# A nanobody against a plant Gag-pol polyprotein

The target is a stretch, possibly a single domain, of a Gag-pol polyprotein from the flowering-plant group Pentapetalae. The site consists of short strands and loops flanked by helices, and the binder is a 118-residue nanobody.

Target sequence: MVAYLRSMNIKTWKSVLFGWTPPQRTLPDGTLIEKPEMEWTVKEREASMENSKALDAIRGCVNINVDILIRTCASAKEAWETLACVFEGTPKA

Starting nanobody: QVQLVESGGGLVQAGGSLRLSCAASGSNFENYNMGWYRQAPGKQRDFLAVITIYDVTTYADSVKGRFTISRDNAKNTAYLQMNSLKVEDTAVYYCAAALRGATRFDYWGQGTQVTVSS

Predicted structure:
């Protein structure tokens, strides 16, 4: 699985390494909130697409019993770390 | 964790320019949204600008068109270019950082004084 995922393009692999969170905007008081998808920039939409590709690749590499553990993950990093915990005994970080 | 140190403050004439720098130490700078705030004596801390992890910028109305936030991930540094400075821009300026997904800025610098004289 690691070799397959590392064979992906660099942007997709970075989604696994650094994670993805929904794009945010800033309120007048400096508070950061999620912004509606209709307001996403091209760069933000591209990042979301790379996360989806990585997540699909991870889910494609596991059987249904393992997929149950990660099928609700929004980020490929979360899914990857969950699998690392299950198979290697490392704490999810 | 990230530690932030501002520099570039000082005394400047009205109409002049300054560039503030915010050097970040620690790892993972590219995953932090970066912001600039200011606080004048006796006033609340005011939001000025943010540049997100995706390089999207947002400015307070009071500085839009005059101030420009930028970042250089290779140097772990954020910048605030301040042009057309006014006496009312006199304040302590703070750099702030928020990890991706956070709702508030949790990491703050010590601040740098900017004084605009007429």
């Amino acid at each position: 699985m690691v070799a397959y995922l590392r064979s992906m393009n660099i942007k997709t692999w970075k989604s696994v390494l650094f994670g993805w969170t929904p794009p945010q905007r800033t309120l007048p008081d400096g508070t950061l909130i999620e912004k509606p998808e209709m307001e996403w920039t091209v760069k933000e939409r591209e990042a979301s697409m790379e996360n989806s590709k990585a997540l699909d690749a991870i889910r494609g590499c596991v059987n249904i019993n393992v997929d149950i553990l990660i099928r609700t993950c929004a980020s490929a990093k979360e899914a990857w770390e969950t699998l690392a915990c299950v198979f290697e005994g490392t704490p999810k970080a | 964790q990230v530690q932030l140190v501002e520099s570039g403050g000082g005394l400047v004439q009205a109409g002049g320019s300054l560039r503030l720098s915010c050097a970040a130490s620690g790892s993972n700078f590219e995953n932090y949204n970066m912001g600039w705030y200011r606080q004048a004596p006796g006033k609340q801390r005011d939001f000025l600008a943010v540049i997100t992890i995706y390089d999207v910028t947002t400015y307070a109305d009071s500085v839009k068109g005059r101030f420009t936030i930028s970042r250089d991930n290779a140097k772990n540094t954020a910048y605030l270019q301040m042009n057309s400075l006014k006496v009312e821009d006199t304040a302590v300026y703070y750099c702030a950082a928020a990890l991706r997904g956070a709702t508030r800025f949790d990491y703050w610098g010590q601040g740098t004084q900017v004084t605009v004289s007429s």

Both chains are numbered sequentially, without an antibody numbering scheme. All structures and changes in binding here come from computation, not experiment. Each mutant is compared with the parent sequence, meaning the best design up to that point.

## CDR3 and the CDR2 tyrosine

With R100->P + F105->S, the nanobody is predicted to bind more loosely. In the parent, CDR3 residue R100 hydrogen-bonds to the backbone of target G19 and rests against T21, while F105 covers target L32. Proline cannot donate a hydrogen bond and serine offers little hydrophobic surface, but the mutant has no reliable pose, and neither substitution can be singled out.

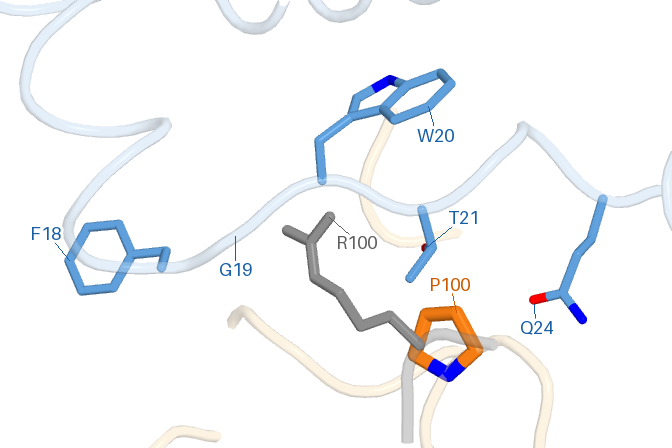
R100->P laid onto the parent's pose near target G19 and T21, with the old side chain gray, the new one orange and target residues blue. Dashes in these pictures mark polar contacts in a single prediction; the discussion ignores those that don't recur across predictions.

Should Y54->M be adopted, the target is expected to be held more weakly. This CDR2 tyrosine lies against target P23 and the helical residues E44 and A47. The mutant cannot be placed with confidence; a flexible methionine may be a poor replacement for a broad, rigid ring.

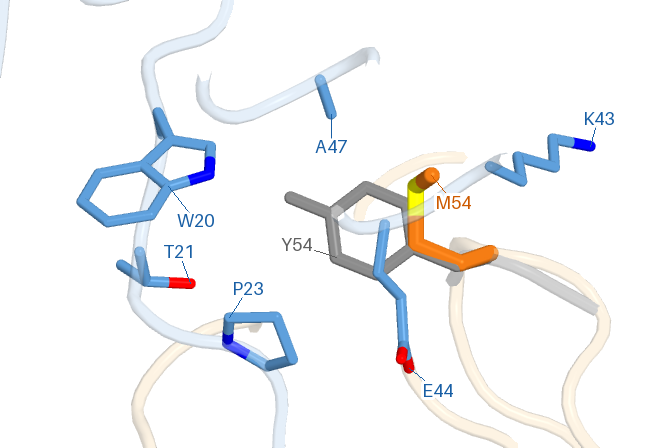
Y54->M laid onto the parent's pose, beside target P23, E44 and A47.

Y54->L also diminishes predicted binding. Again no dependable pose emerges to replace the tyrosine's contacts, which suggests that hydrophobicity alone is insufficient.

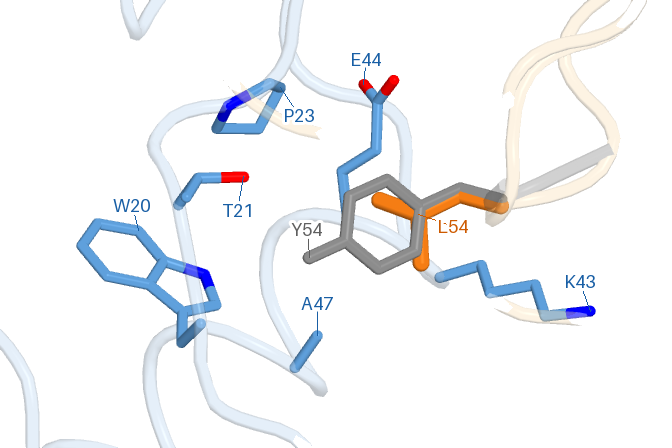
Y54->L laid onto the parent's pose, with target P23, E44 and A47.

Y54->E seems to hurt binding in the model. Its placement is uncertain, but it removes the ring and would bring a negative charge close to target E44.

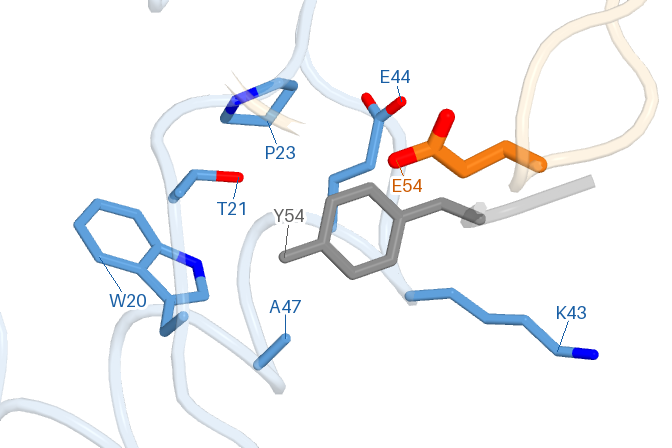
Y54->E near target P23, K43, E44 and A47.

With T103->L + F105->L, predicted affinity falls. Both original residues meet target L32, T103 through a backbone-to-backbone hydrogen bond and F105 through its ring. Leucine could in principle keep that bond, so the lost ring is a suspect, though the mutant's geometry is unresolved and either substitution could be responsible.

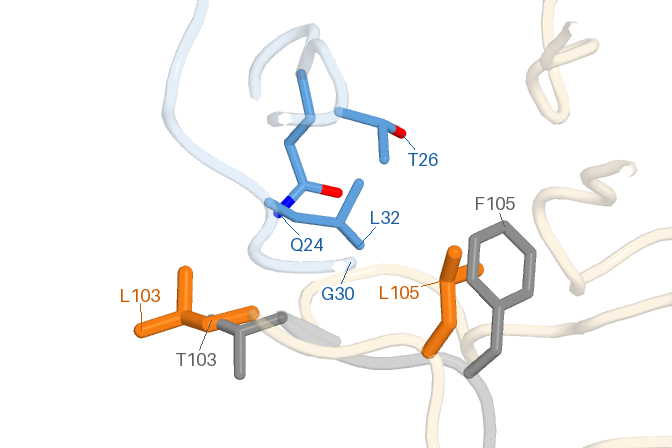
T103->L + F105->L with target T26, G30 and L32.

## The target's edge from F18 to Q24

Computationally, the R100->Q mutant compares favorably with the parent. Glutamine keeps arginine's hydrogen bond to the target G19 backbone and its contact with T21, and adds hydrogen bonds to T21's backbone and side chain. An amide both donates and accepts, which probably suits this exposed polar loop. The mutant becomes the parent sequence.

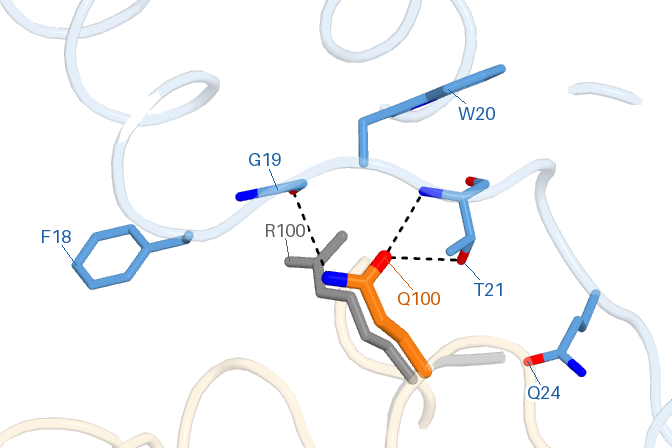
R100->Q beside target F18, G19 and T21.

The Q100->V mutant is predicted to bind far more loosely, and no convincing complex forms. Valine's short, nonpolar side chain cannot reproduce glutamine's hydrogen bonding around target G19 and T21, a likely reason for the drop.

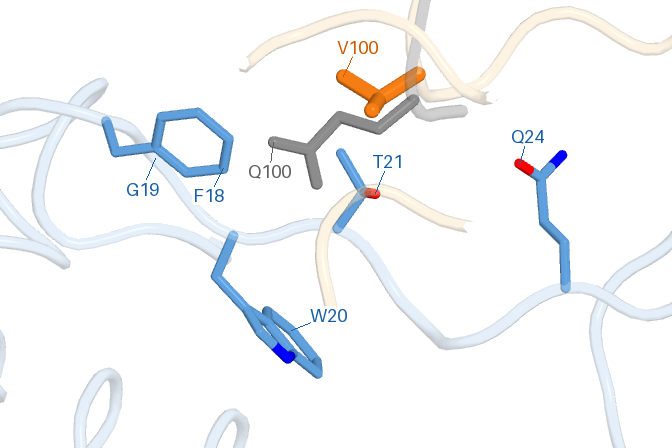
Q100->V beside target G19, W20 and T21.

With N31->I + N33->H in CDR1, the target is expected to be held more tightly. N31 only grazes target F18, whereas isoleucine settles against it, a sensible hydrophobic match. Histidine preserves N33's hydrogen bond to target Q24 and its contact with L32, and the nanobody's Q100 gains a bond to the F18 backbone. The individual contributions are not separated, and both substitutions enter the parent sequence.

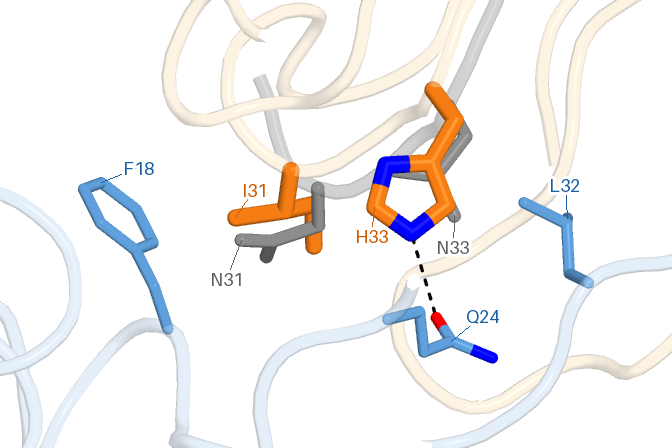
N31->I + N33->H with target F18, Q24 and L32.

## CDR3 along the strands and loop

A102->S + F105->L diminishes predicted binding. Serine retains alanine's backbone hydrogen bond to target Q24, but leucine gives up the phenylalanine's contact with L32 and merely brushes G30. That points toward the missing ring, without clearing the serine.

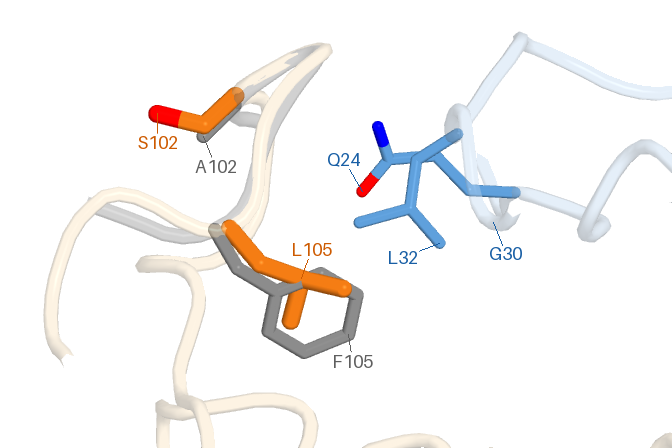
A102->S + F105->L with target Q24, G30 and L32.

Q100->L seems to hurt binding badly in the model, leaving no trustworthy pose. Glutamine now bonds to the backbone of target F18 and G19 while leaning on T21. Leucine is of similar size but has no polar tip, so filling the space appears not to be enough.

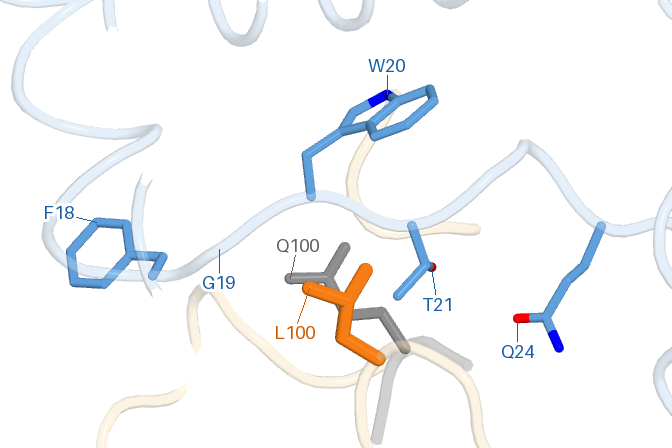
Q100->L near target F18, G19 and T21.

With Q100->A + G101->H, predicted affinity falls steeply. Alanine removes the amide that reaches target F18 and G19. Histidine adds bulk where glycine's backbone bonds to target T21 and Q24. Either could be disruptive, and the mutant's pose is too uncertain to distinguish them.

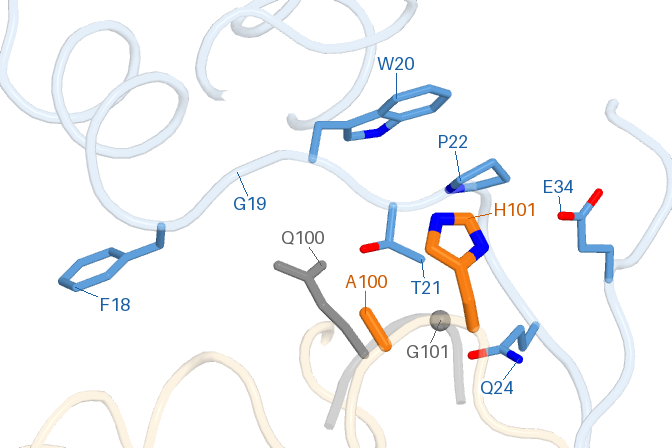
Q100->A + G101->H among target F18, G19, T21 and Q24.

## Around target T26 and T21

Computationally, V50->P in CDR2 compares favorably with the parent. Proline touches target T26, as valine does, while the nanobody's framework F47 gains contact with target P28 and its T58 loses contact with T26. The benefit may come from a small reseating of the interface, though the contacts do not establish this. P50 is carried forward.

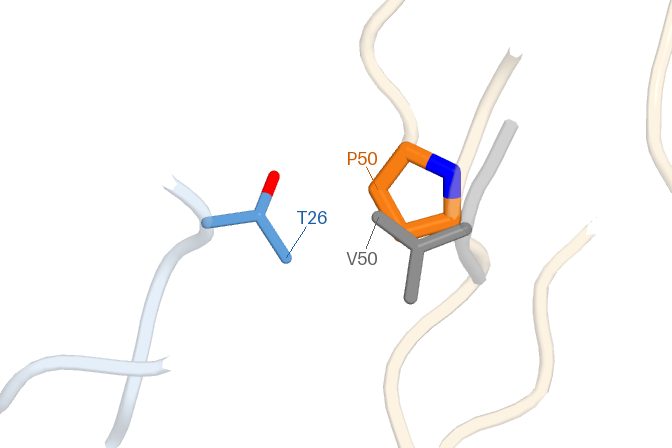
V50->P against target T26.

The reversion Q100->R is predicted to bind much like the parent. Arginine keeps the hydrogen bonds to the target F18 and G19 backbone and lies against both residues and T21, although the nanobody's G101 loses its bond to T21. Glutamine's earlier advantage therefore seems to depend on the surrounding sequence. Q100 stays.

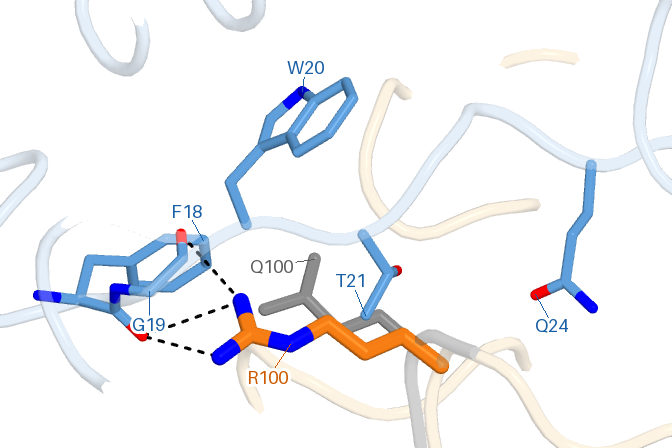
Q100->R beside target F18, G19 and T21.

Should G101->A be adopted, the target is expected to be held far more weakly. A single added methyl leaves the complex without a credible pose. Glycine probably permits the close approach, or the backbone angles, needed for its hydrogen bonds to target T21 and Q24.

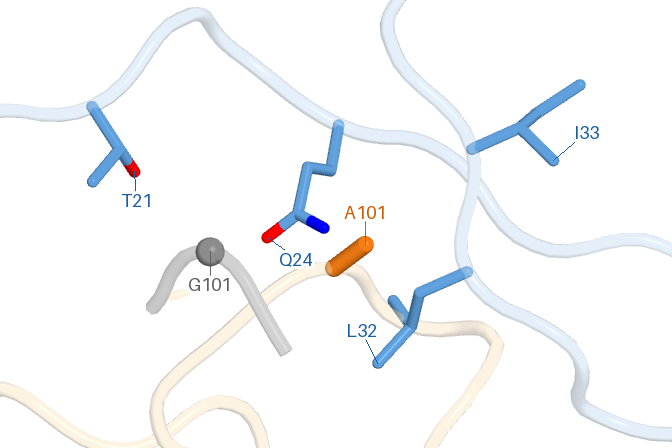
G101->A laid onto the parent's pose, near target T21 and Q24.

## The K43 helix and the Q24 strand

Y54->Q + R104->I greatly diminishes predicted binding, and the mutant cannot be reliably positioned. Y54 by now lies across target K43, E44 and A47, whereas R104 hardly reaches target L32. The earlier single substitutions make the tyrosine the likelier cause, but R104->I is not tested alone.

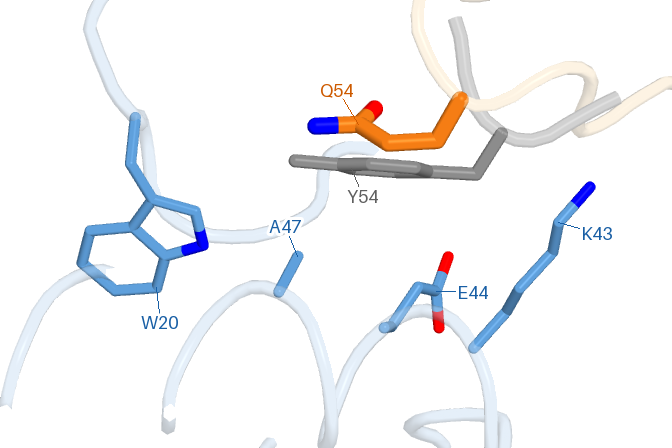
Y54->Q near target K43, E44 and A47.

H33->T seems to hurt modelled binding. Threonine still touches target L32 but lacks histidine's hydrogen bond to Q24, and the nanobody's G101 loses its bond to T21. Asparagine and histidine both reach Q24, so threonine is probably too short.

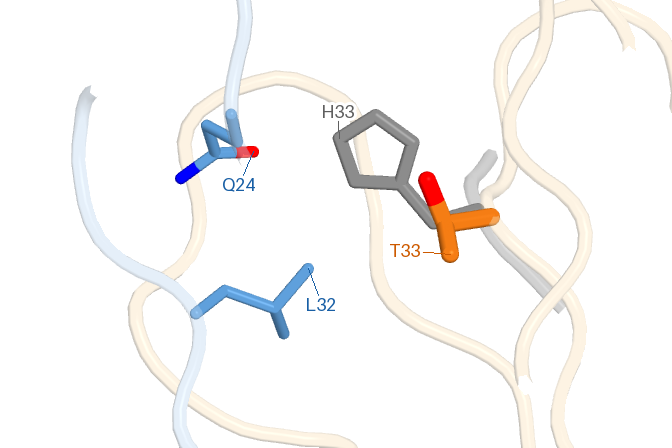
H33->T with target Q24 and L32.

With D55->E, predicted affinity stays about where it is. Both acids form a salt bridge with target K43, whose flexible side chain can presumably accommodate the extra methylene. The parent keeps D55.

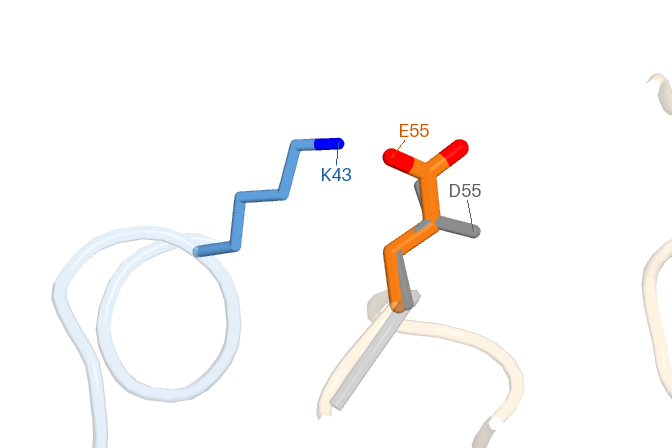
D55->E opposite target K43.

Computationally, Y54->K compares very unfavorably with the parent and yields no well-defined complex. Lysine might pair with target E44, but it would also sit near K43. Like the other replacements here, it lacks the flat ring that spans these residues and A47.

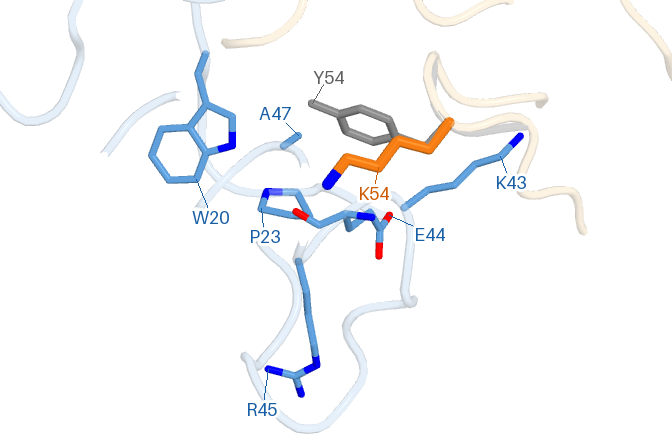
Y54->K laid onto the parent's pose, near target K43, E44 and A47.

The G101->P mutant is predicted to bind far more loosely. Proline touches target T21 but loses glycine's backbone hydrogen bonds to T21 and Q24, consistent with its missing amide hydrogen and restricted geometry. The neighboring Q100 trades its bonds to the target F18 and G19 backbone for one to P22, suggesting a displaced loop.

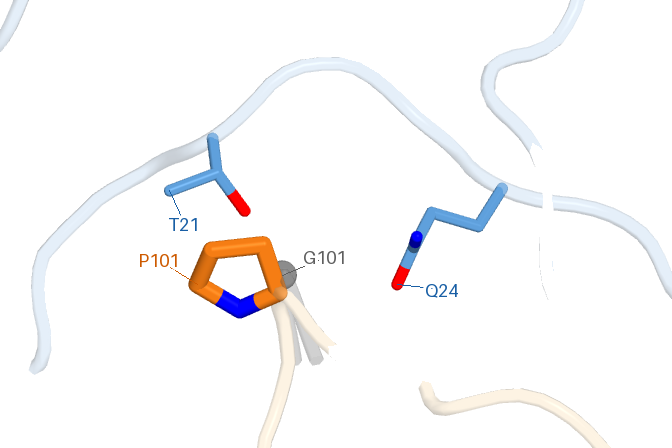
G101->P with target T21 and Q24.

## The whole interface

The best design carries N31->I + N33->H + V50->P + R100->Q. It is predicted to bind far better than the starting nanobody, although confidence in its modelled interface is only moderate.

Final nanobody: QVQLVESGGGLVQAGGSLRLSCAASGSNFEIYHMGWYRQAPGKQRDFLAPITIYDVTTYADSVKGRFTISRDNAKNTAYLQMNSLKVEDTAVYYCAAALQGATRFDYWGQGTQVTVSS

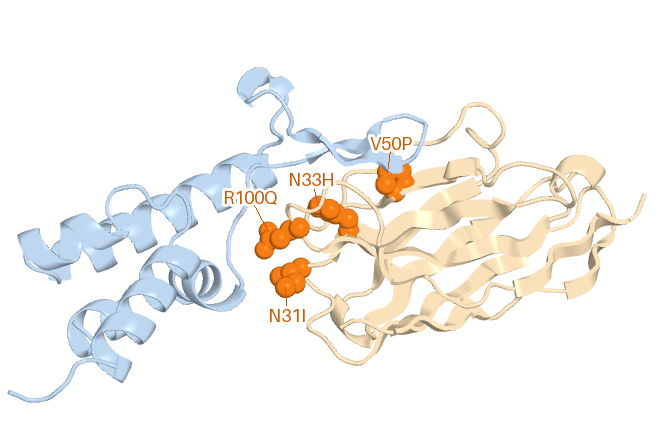
The final complex, with the target pale blue, the nanobody pale orange and side chains that differ from the start as orange spheres.

The predictions favor a CDR3 that runs close along the target, with nanobody positions 101 to 103 making backbone hydrogen bonds to target T21, Q24 and L32. They favor glycine at 101, where even alanine is costly. Position 100 wants a long hydrogen-bond donor, glutamine or arginine, for the backbone of target F18 and G19; nonpolar side chains are best avoided there.

In CDR1, the models favor hydrophobic I31 against target F18 together with H33, a polar residue long enough to reach Q24. They also favor P50 against target T26, with framework F47 covering T26 and the P28 to G30 turn. Phenylalanine at 105, over target G30 and L32, looks worth keeping, though it is only ever replaced alongside another residue.

On the target's helix, the predictions favor tyrosine at nanobody position 54 over every aliphatic, polar or charged alternative tried, with other aromatics untested. Next to it, either acid at position 55 serves to pair with target K43.